# A minibinder against a bacterial nucleoside phosphorylase

The target is a bacterial pyrimidine/purine nucleoside phosphorylase, an enzyme that cleaves nucleosides using phosphate.

Target sequence: MSQTASPERFDQVSVLARANVYFGGGVVSHTVLFADGSKKTLGIVFPGTYSFDTKAPERMEVTAGALEVELPGAERRTYPAGTFFDVPGDAVFTIAVSGEPAQYVCSYL

Starting binder, 94 residues: NSLSPEEEAELLRKLTSVLAELMIELEKERKKYASPEVVHRIIKAVVRRFSKAQTAEAALEVFEKFRKLVERYRRLGGGGNEEEDLALFPPPPQ

Predicted complex (target, then binder):
């Protein structure tokens, strides 16, 4: 793969001012639009357990803290900062945080 | 609404956690139901609706509908009118 892990800073991007608020504030993200037409979301996950659905496949890169994750057909596993997981399309997956908030970058595949 | 903002937030966190555990279990076992593809679609619809609920009342509405549905499916094995079941969880507004 020629792509590297997400940088600490995204330059020359647009950020949608309205946040994506899930579970009454348990998960919050902002959508970032890149010049090439692609998008990502940058999010924070507060302590709790949350389920999401997918249409297209997604990549979740953990950038701070750790996520406990249950993917379709898999056992629950912990993903610390610096790791990532891919979620299939047309699926449901669950993430959880039990301590400090976690942060992530979500890319759409 | 007689709950304080703090009490509302705590209720939402609790409902979110309970719902998530219930959905994980049901998705893992959906093949035990008469129409496992429809069960999967219902779970996705519930997840989408619940994840975007902004108030305790909205979250409770989704939670109660899903809890009753799960109880019925576990007792009876699903079946009945799956289209009506899915319609209980319409897409959230944008």
């Amino acid at each position: 793969m020629s792509q590297t892990a997400s940088p600490e800073r995204f330059d020359q991007v647009s950020v949608l001012a309205r946040a994506n608020v899930y579970f009454g504030g348990g998960v919050v993200s902002h959508t970032v639009l890149f010049a090439d037409g692609s998008k990502k979301t940058l999010g924070i996950v507060f302590p709790g357990t949350y389920s999401f659905d997918t249409k297209a496949p997604e990549r979740m890169e953990v950038t701070a803290g750790a996520l406990e994750v249950e993917l379709p057909g898999a056992e629950r596993r912990t993903y610390p900062a610096g790791t990532f997981f891919d979620v299939p399309g047309d699926a449901v997956f669950t993430i959880a945080v039990s301590g400090e908030p976690a942060q992530y970058v979500c890319s759409y595949l | 609404n007689s709950l304080s903002p703090e009490e509302e937030a705590e209720l939402l966190r609790k409902l979110t956690s309970v719902l998530a555990e219930l959905m994980i279990e049901l998705e893992k076992e959906r093949k035990k139901y008469a129409s496992p593809e429809v069960v999967h679609r219902i779970i996705k619809a519930v997840v989408r609706r619940f994840s975007k609920a902004q108030t305790a009342e909205a979250a409770l509405e989704v939670f109660e509908k899903f809890r009753k549905l799960v109880e019925r499916y576990r007792r009876l094995g699903g079946g009945g009118n799956e289209e009506e079941d899915l319609a209980l969880f319409p897409p959230p507004p944008q």

The site comprises target strand residues Val21, Tyr22, Gly26, Gly48 to Thr54, Asp90 to Val92 and Thr94, with loop residues Phe23 to Gly25 and Phe46. The binder presents two helices to it. All structures and binding outcomes here are computed, not measured. Residues belong to the binder unless assigned to the target, and the baseline is the best design so far.

1. Carrying Ile24→His + Lys44→Leu, the modelled complex appears less stable than the baseline, which is the starting design. Ile24, on the first helix, originally packs against target Glu70 and Thr94. Lys44, on the second, forms a salt bridge with target Asp90 and a hydrogen bond to the backbone of target Thr54. Leucine can make neither, a plausible cost, though the variant cannot be placed reliably enough to read its contacts.

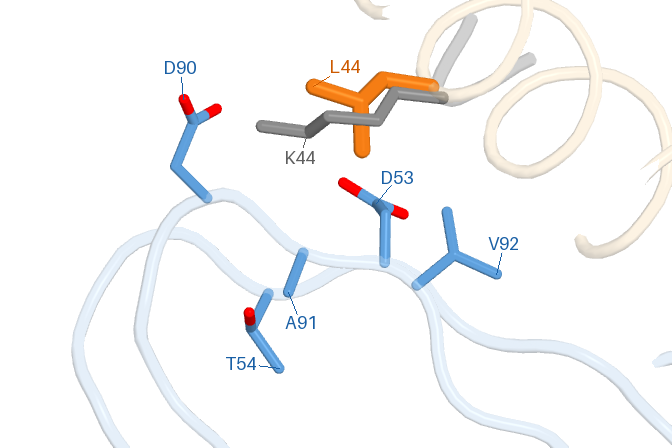
Lys44→Leu beside target Asp53, Thr54, Asp90 and Val92, with the old side chain gray, the new one orange and target residues blue. Dashes in these pictures mark polar contacts in a single prediction; only those that persist from model to model count as bonds in the text.

2. Relative to the baseline, Ile24→Thr + Lys44→Asn is predicted to disfavor complex formation strongly. The binding geometry is again uncertain. Threonine offers less nonpolar surface than isoleucine, and asparagine lacks lysine's reach and charge, so either could contribute.

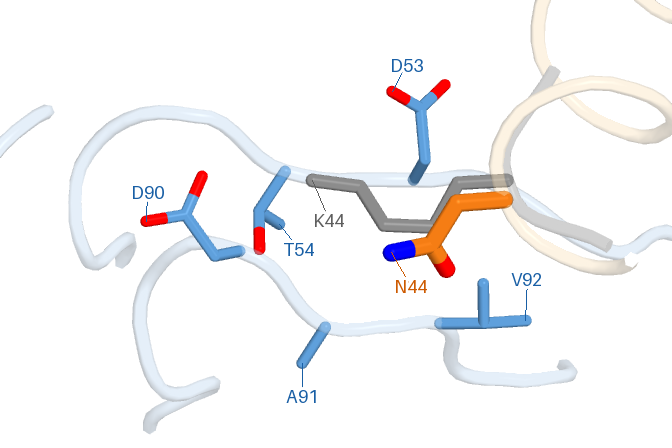
Lys44→Asn near target Asp53, Thr54, Asp90 and Val92.

3. Here Ser17→Met + Lys44→Glu is examined. Predicted binding is greatly diminished, and no dependable pose emerges. Ser17 only grazes target Thr49 in the baseline, whereas glutamate at 44 would face target Asp53 and Asp90, making repulsion a likely factor. All three variants suggest a need for positive charge at 44, although none changes it alone.

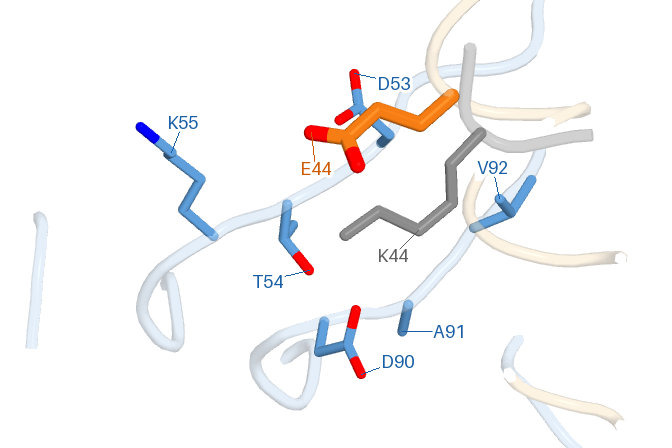
Lys44→Glu, overlaid on the earlier pose, with target Asp53, Lys55 and Asp90.

4. With Leu12→Tyr + Arg48→Gly, the modelled complex appears about as stable as the baseline. Tyrosine packs against target Phe23 and Gly24, where leucine only brushed the latter. Glycine gives up the salt bridge to target Asp53, but Lys44 takes up that partner. Lys28 loses its pairing with target Glu70, and gains and losses may cancel. The starting design is kept.

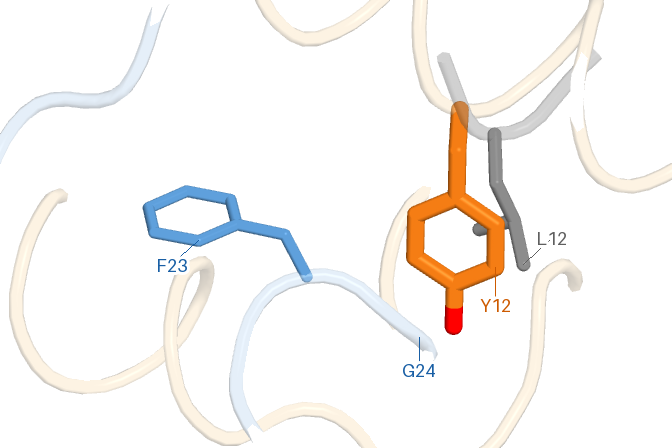
Leu12→Tyr next to target Phe23 and Gly24.

5. Compared with the baseline, Thr16→His + Glu21→Asp is predicted to favor complex formation strongly. Thr16 lay against target Phe23 and Tyr50; histidine retains the former contact, where its flat ring may suit the aromatic partner. The shorter Asp21 abandons the salt bridge to target Arg76, while Gln54 gains a hydrogen bond to the backbone of target Gly24. A shift toward that loop may help, but the contacts hardly explain so large a gain. Both mutations are carried forward.

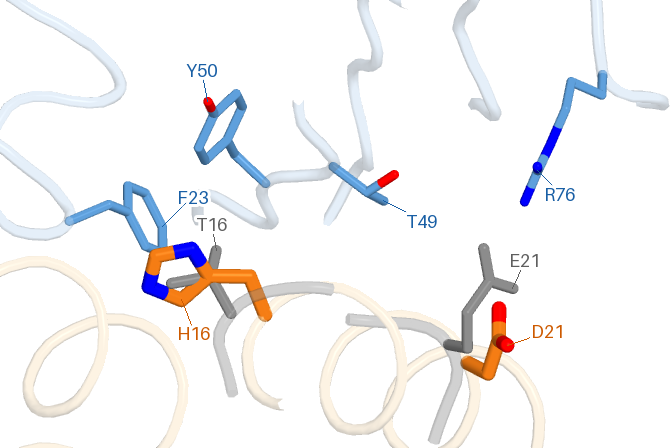
Thr16→His + Glu21→Asp with target Phe23, Thr49, Tyr50 and Arg76.

6. Next comes Ala20→Met + Arg30→Phe + Ala53→Thr. Predicted binding is enhanced. Alanine at 20 scarcely reached the target, but the long, flexible methionine spreads over target Phe23, Thr49, Tyr50 and Ser51. Thr53, in the loop after the second helix, forms a main-chain hydrogen bond with target Gly24 as Gln54 loses its own. Leu12 and Arg13 settle against the target's glycines, and position 30 has no lasting contact in either form. The credit cannot be divided, and all three mutations enter the baseline.

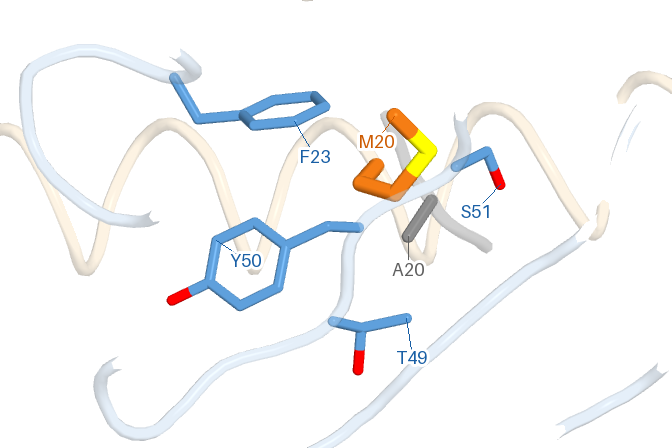
Ala20→Met, with the old binder overlaid on the new pose, beside target Phe23, Thr49, Tyr50 and Ser51.

7. Carrying Arg13→Lys + Met20→Thr, the modelled complex appears roughly as stable as the baseline. Lysine covers target Gly25 and Gly26 as arginine did. Threonine covers less than methionine but hydrogen-bonds to the backbone of target Thr49, which may compensate. Neither mutation is retained.

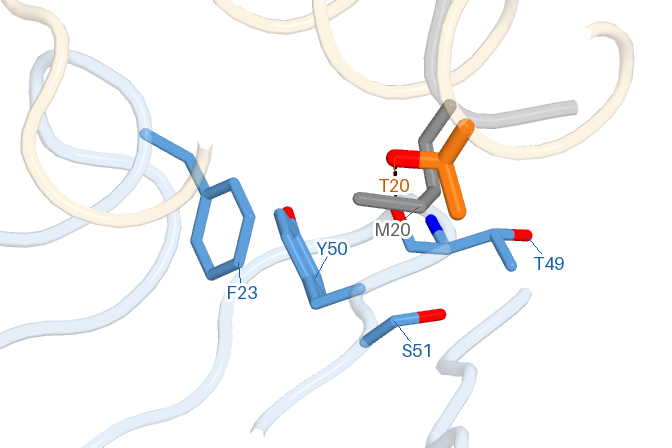
Met20→Thr against target Phe23, Thr49, Tyr50 and Ser51.

8. Relative to the baseline, Ser17→Asp + Ile24→Met + Val47→Leu seems to disfavor the predicted complex heavily. Ser17 now packs on target Gly48 and hydrogen-bonds to the backbone of target Thr49; aspartate keeps neither contact. Position 24 remains marginal. Leucine at 47, on the second helix, exchanges target Phe52 for target Val92, and His16 loses a hydrogen bond it has acquired to the backbone of target Phe23. Both helices appear disturbed.

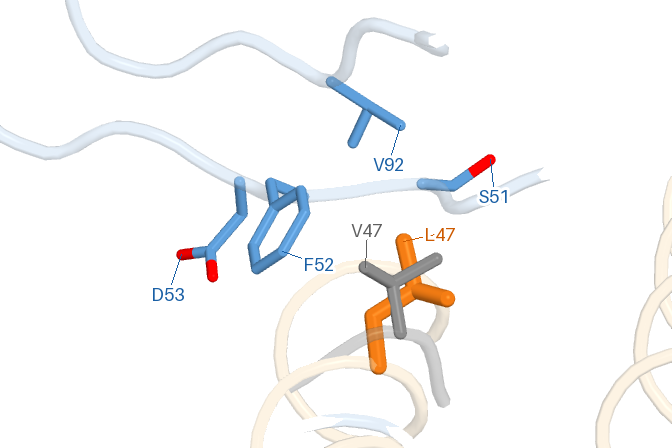
Val47→Leu among target Ser51, Phe52, Asp53 and Val92.

9. Here Arg13→Lys + Ile43→Val + Val47→Thr is examined. Predicted binding is essentially unaffected, and the baseline stands. Lysine again substitutes for arginine, while valine at 43 draws back from target Val92. Threonine at 47 preserves the packing on target Ser51 and Phe52. Since it has nearly valine's shape, fit may matter more there than polarity.

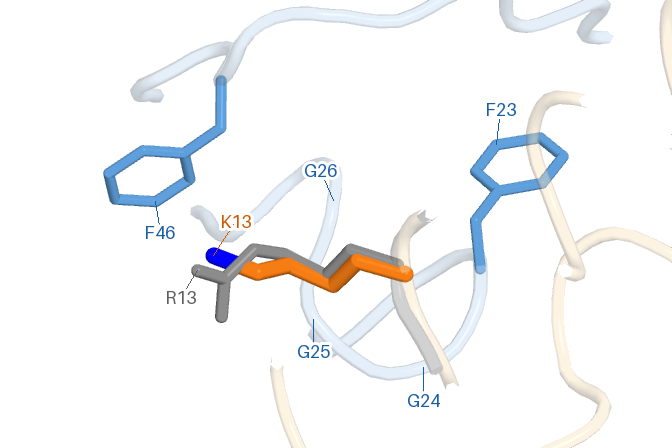
Arg13→Lys alongside target Gly24, Gly25, Gly26 and Phe46.

10. With Met20→Ala + Val47→Leu + Arg48→Ile, the modelled complex appears far less stable than the baseline. Its pose is unreliable, so any explanation rests on the old contacts. The mutations remove methionine's broad packing surface, enlarge position 47 and eliminate the charge facing target Asp53. Earlier designs tolerate Ala20 and the loss of Arg48, so leucine or the combination may be responsible.

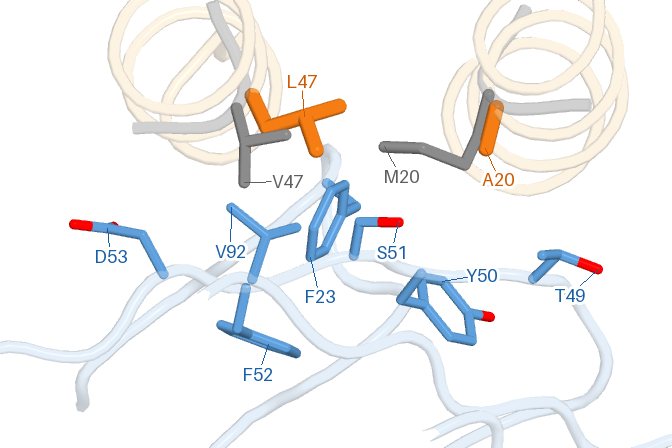
Val47→Leu + Met20→Ala, overlaid on the earlier pose, with target Phe23, Thr49, Ser51 and Phe52.

11. Against the baseline, Leu12→Thr + Ser51→Phe is predicted to disfavor complex formation sharply. Threonine loosens the contact with target Gly24. Phenylalanine keeps serine's main-chain hydrogen bond to target Phe23 and adds packing on target Tyr22 and Phe52, yet the His16 hydrogen bond disappears. The ring may crowd a place where the two backbones meet.

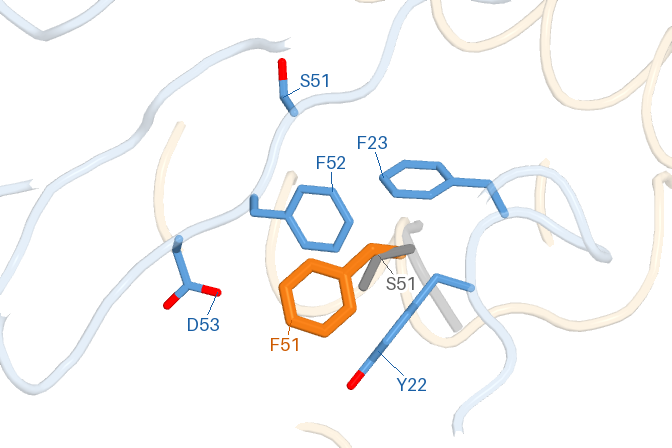
Ser51→Phe amid target Tyr22, Phe23 and Phe52.

12. The next variant is Val18→Gly + Phe50→Tyr. Predicted binding is enhanced. Position 18 makes no persistent target contact before or after, and tyrosine packs against target Phe23 as phenylalanine did. Gln54 regains its bond to the backbone of target Gly24, while Met20 leaves target Tyr50. A subtle repositioning is possible, but the contacts offer no clear cause. This pair joins the baseline.

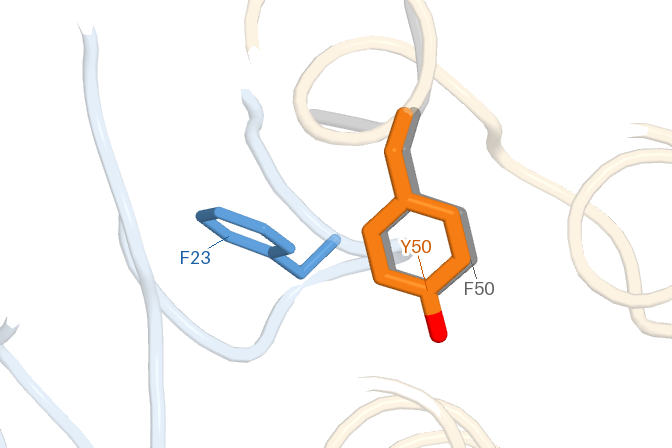
Phe50→Tyr beside target Phe23.

13. Carrying Val47→Phe + Gln54→Asn, the modelled complex appears much less stable than the baseline. Like leucine, phenylalanine at 47 leaves target Phe52 for target Val92. Gln54 bonds to the backbones of both target Val21 and Gly24, but the shorter asparagine reaches only Gly24. The His16 hydrogen bond is lost too, suggesting that bulk or reduced reach unsettles the fit.

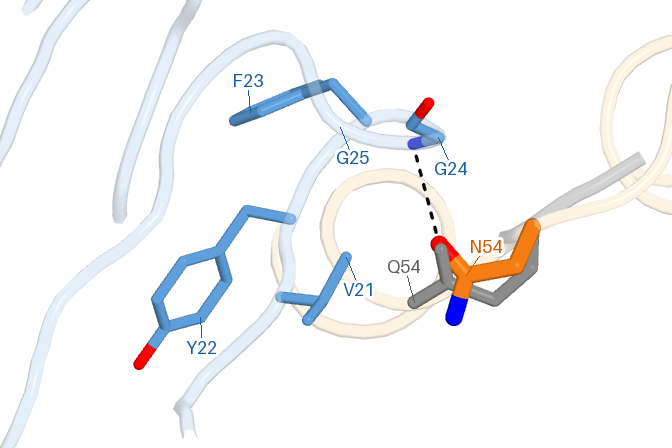
Gln54→Asn near target Val21 to Gly25.

14. Relative to the baseline, His16→Ile + Gln54→Trp seems to disfavor the predicted complex markedly. Isoleucine still packs on target Phe23 but has no polar side-chain group to bond with its backbone. Tryptophan merely skims target Val21 and Gly24, losing both of glutamine's hydrogen bonds. Nonpolar bulk appears a poor substitute along this stretch of backbone.

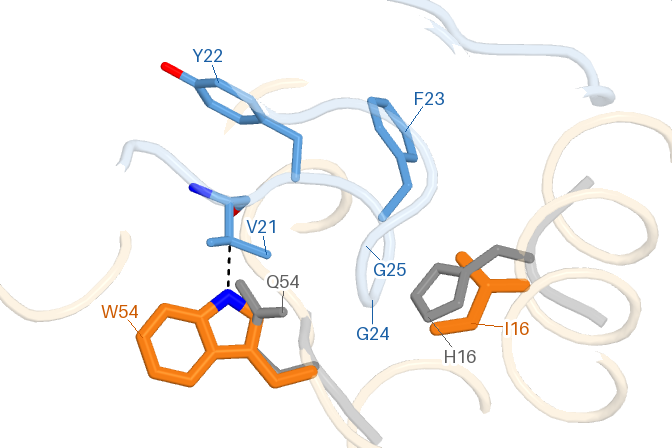
Gln54→Trp + His16→Ile with target Val21, Phe23 and Gly24.

15. Here Val47→Leu + Gln54→Glu is examined. Predicted binding is diminished. Leucine again shifts toward target Val92. Glutamate matches glutamine in size but lacks its hydrogen-bond donor, and it disengages. His16 loses its hydrogen bond, and Lys44 loses its polar links to target Asp53 and Thr54, so the disturbance extends beyond the mutated positions.

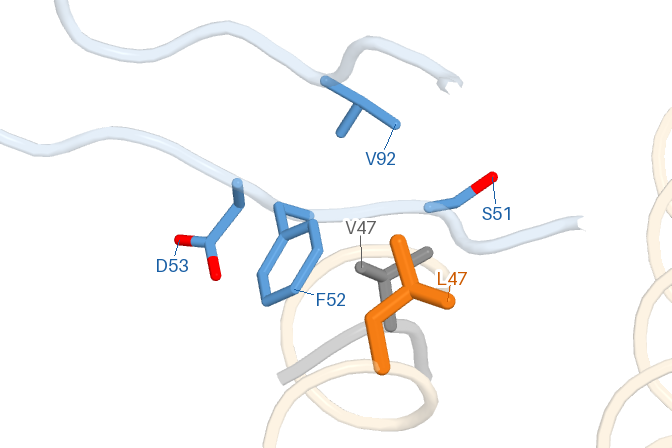
Val47→Leu facing target Ser51, Phe52, Asp53 and Val92.

16. With Met20→Tyr + Ile24→Ala + Ile43→Ala, the modelled complex appears far less stable than the baseline. Tyrosine keeps target Thr49 but trades target Ser51 for target Thr94. Neither alanine holds a contact, so position 43 no longer covers target Val92. His16, Ser17 and Asp21 also lose contacts, perhaps because the rigid ring displaces the first helix.

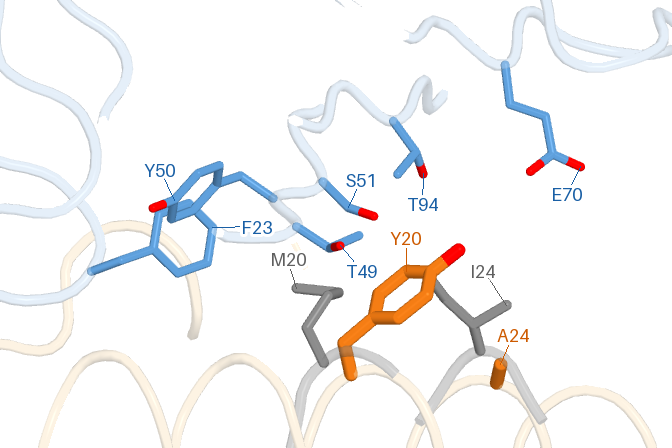
Met20→Tyr + Ile24→Ala with target Thr49, Ser51, Glu70 and Thr94.

The best design is variant 12, which carries Thr16→His + Val18→Gly + Ala20→Met + Glu21→Asp + Arg30→Phe + Phe50→Tyr + Ala53→Thr. It is predicted to bind far better than the starting design, with a confidently modelled interface.

Final sequence: NSLSPEEEAELLRKLHSGLMDLMIELEKEFKKYASPEVVHRIIKAVVRRYSKTQTAEAALEVFEKFRKLVERYRRLGGGGNEEEDLALFPPPPQ

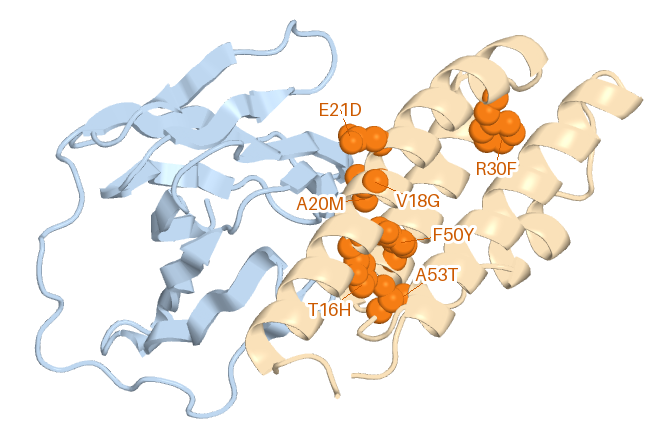
The whole final complex, with the target pale blue, the binder pale orange and side chains that differ from the start as orange spheres.

The predictions favor a binder that hydrogen-bonds to the target backbone from Val21 to Gly24, using histidine at 16, glutamine at 54 and the main chain of 51 and 53. They favor an aromatic ring at 50 against target Phe23, arginine or lysine at 13 over the target's glycines, and Ser17, Asp21 and methionine or threonine at 20 around target Thr49. On the second helix, the preferred arrangement sets Lys44 between target Asp53 and Asp90, supported by His40 and Arg48, with a branched nonpolar residue at 43 and a small β-branched one at 47.

The predictions disfavor variants with a neutral or acidic residue at 44, large side chains at 47 or 51, a ring at 20, aspartate at 17, or fewer hydrogen bonds from 16 and 54. Because every variant combines mutations, each of these preferences remains an inference.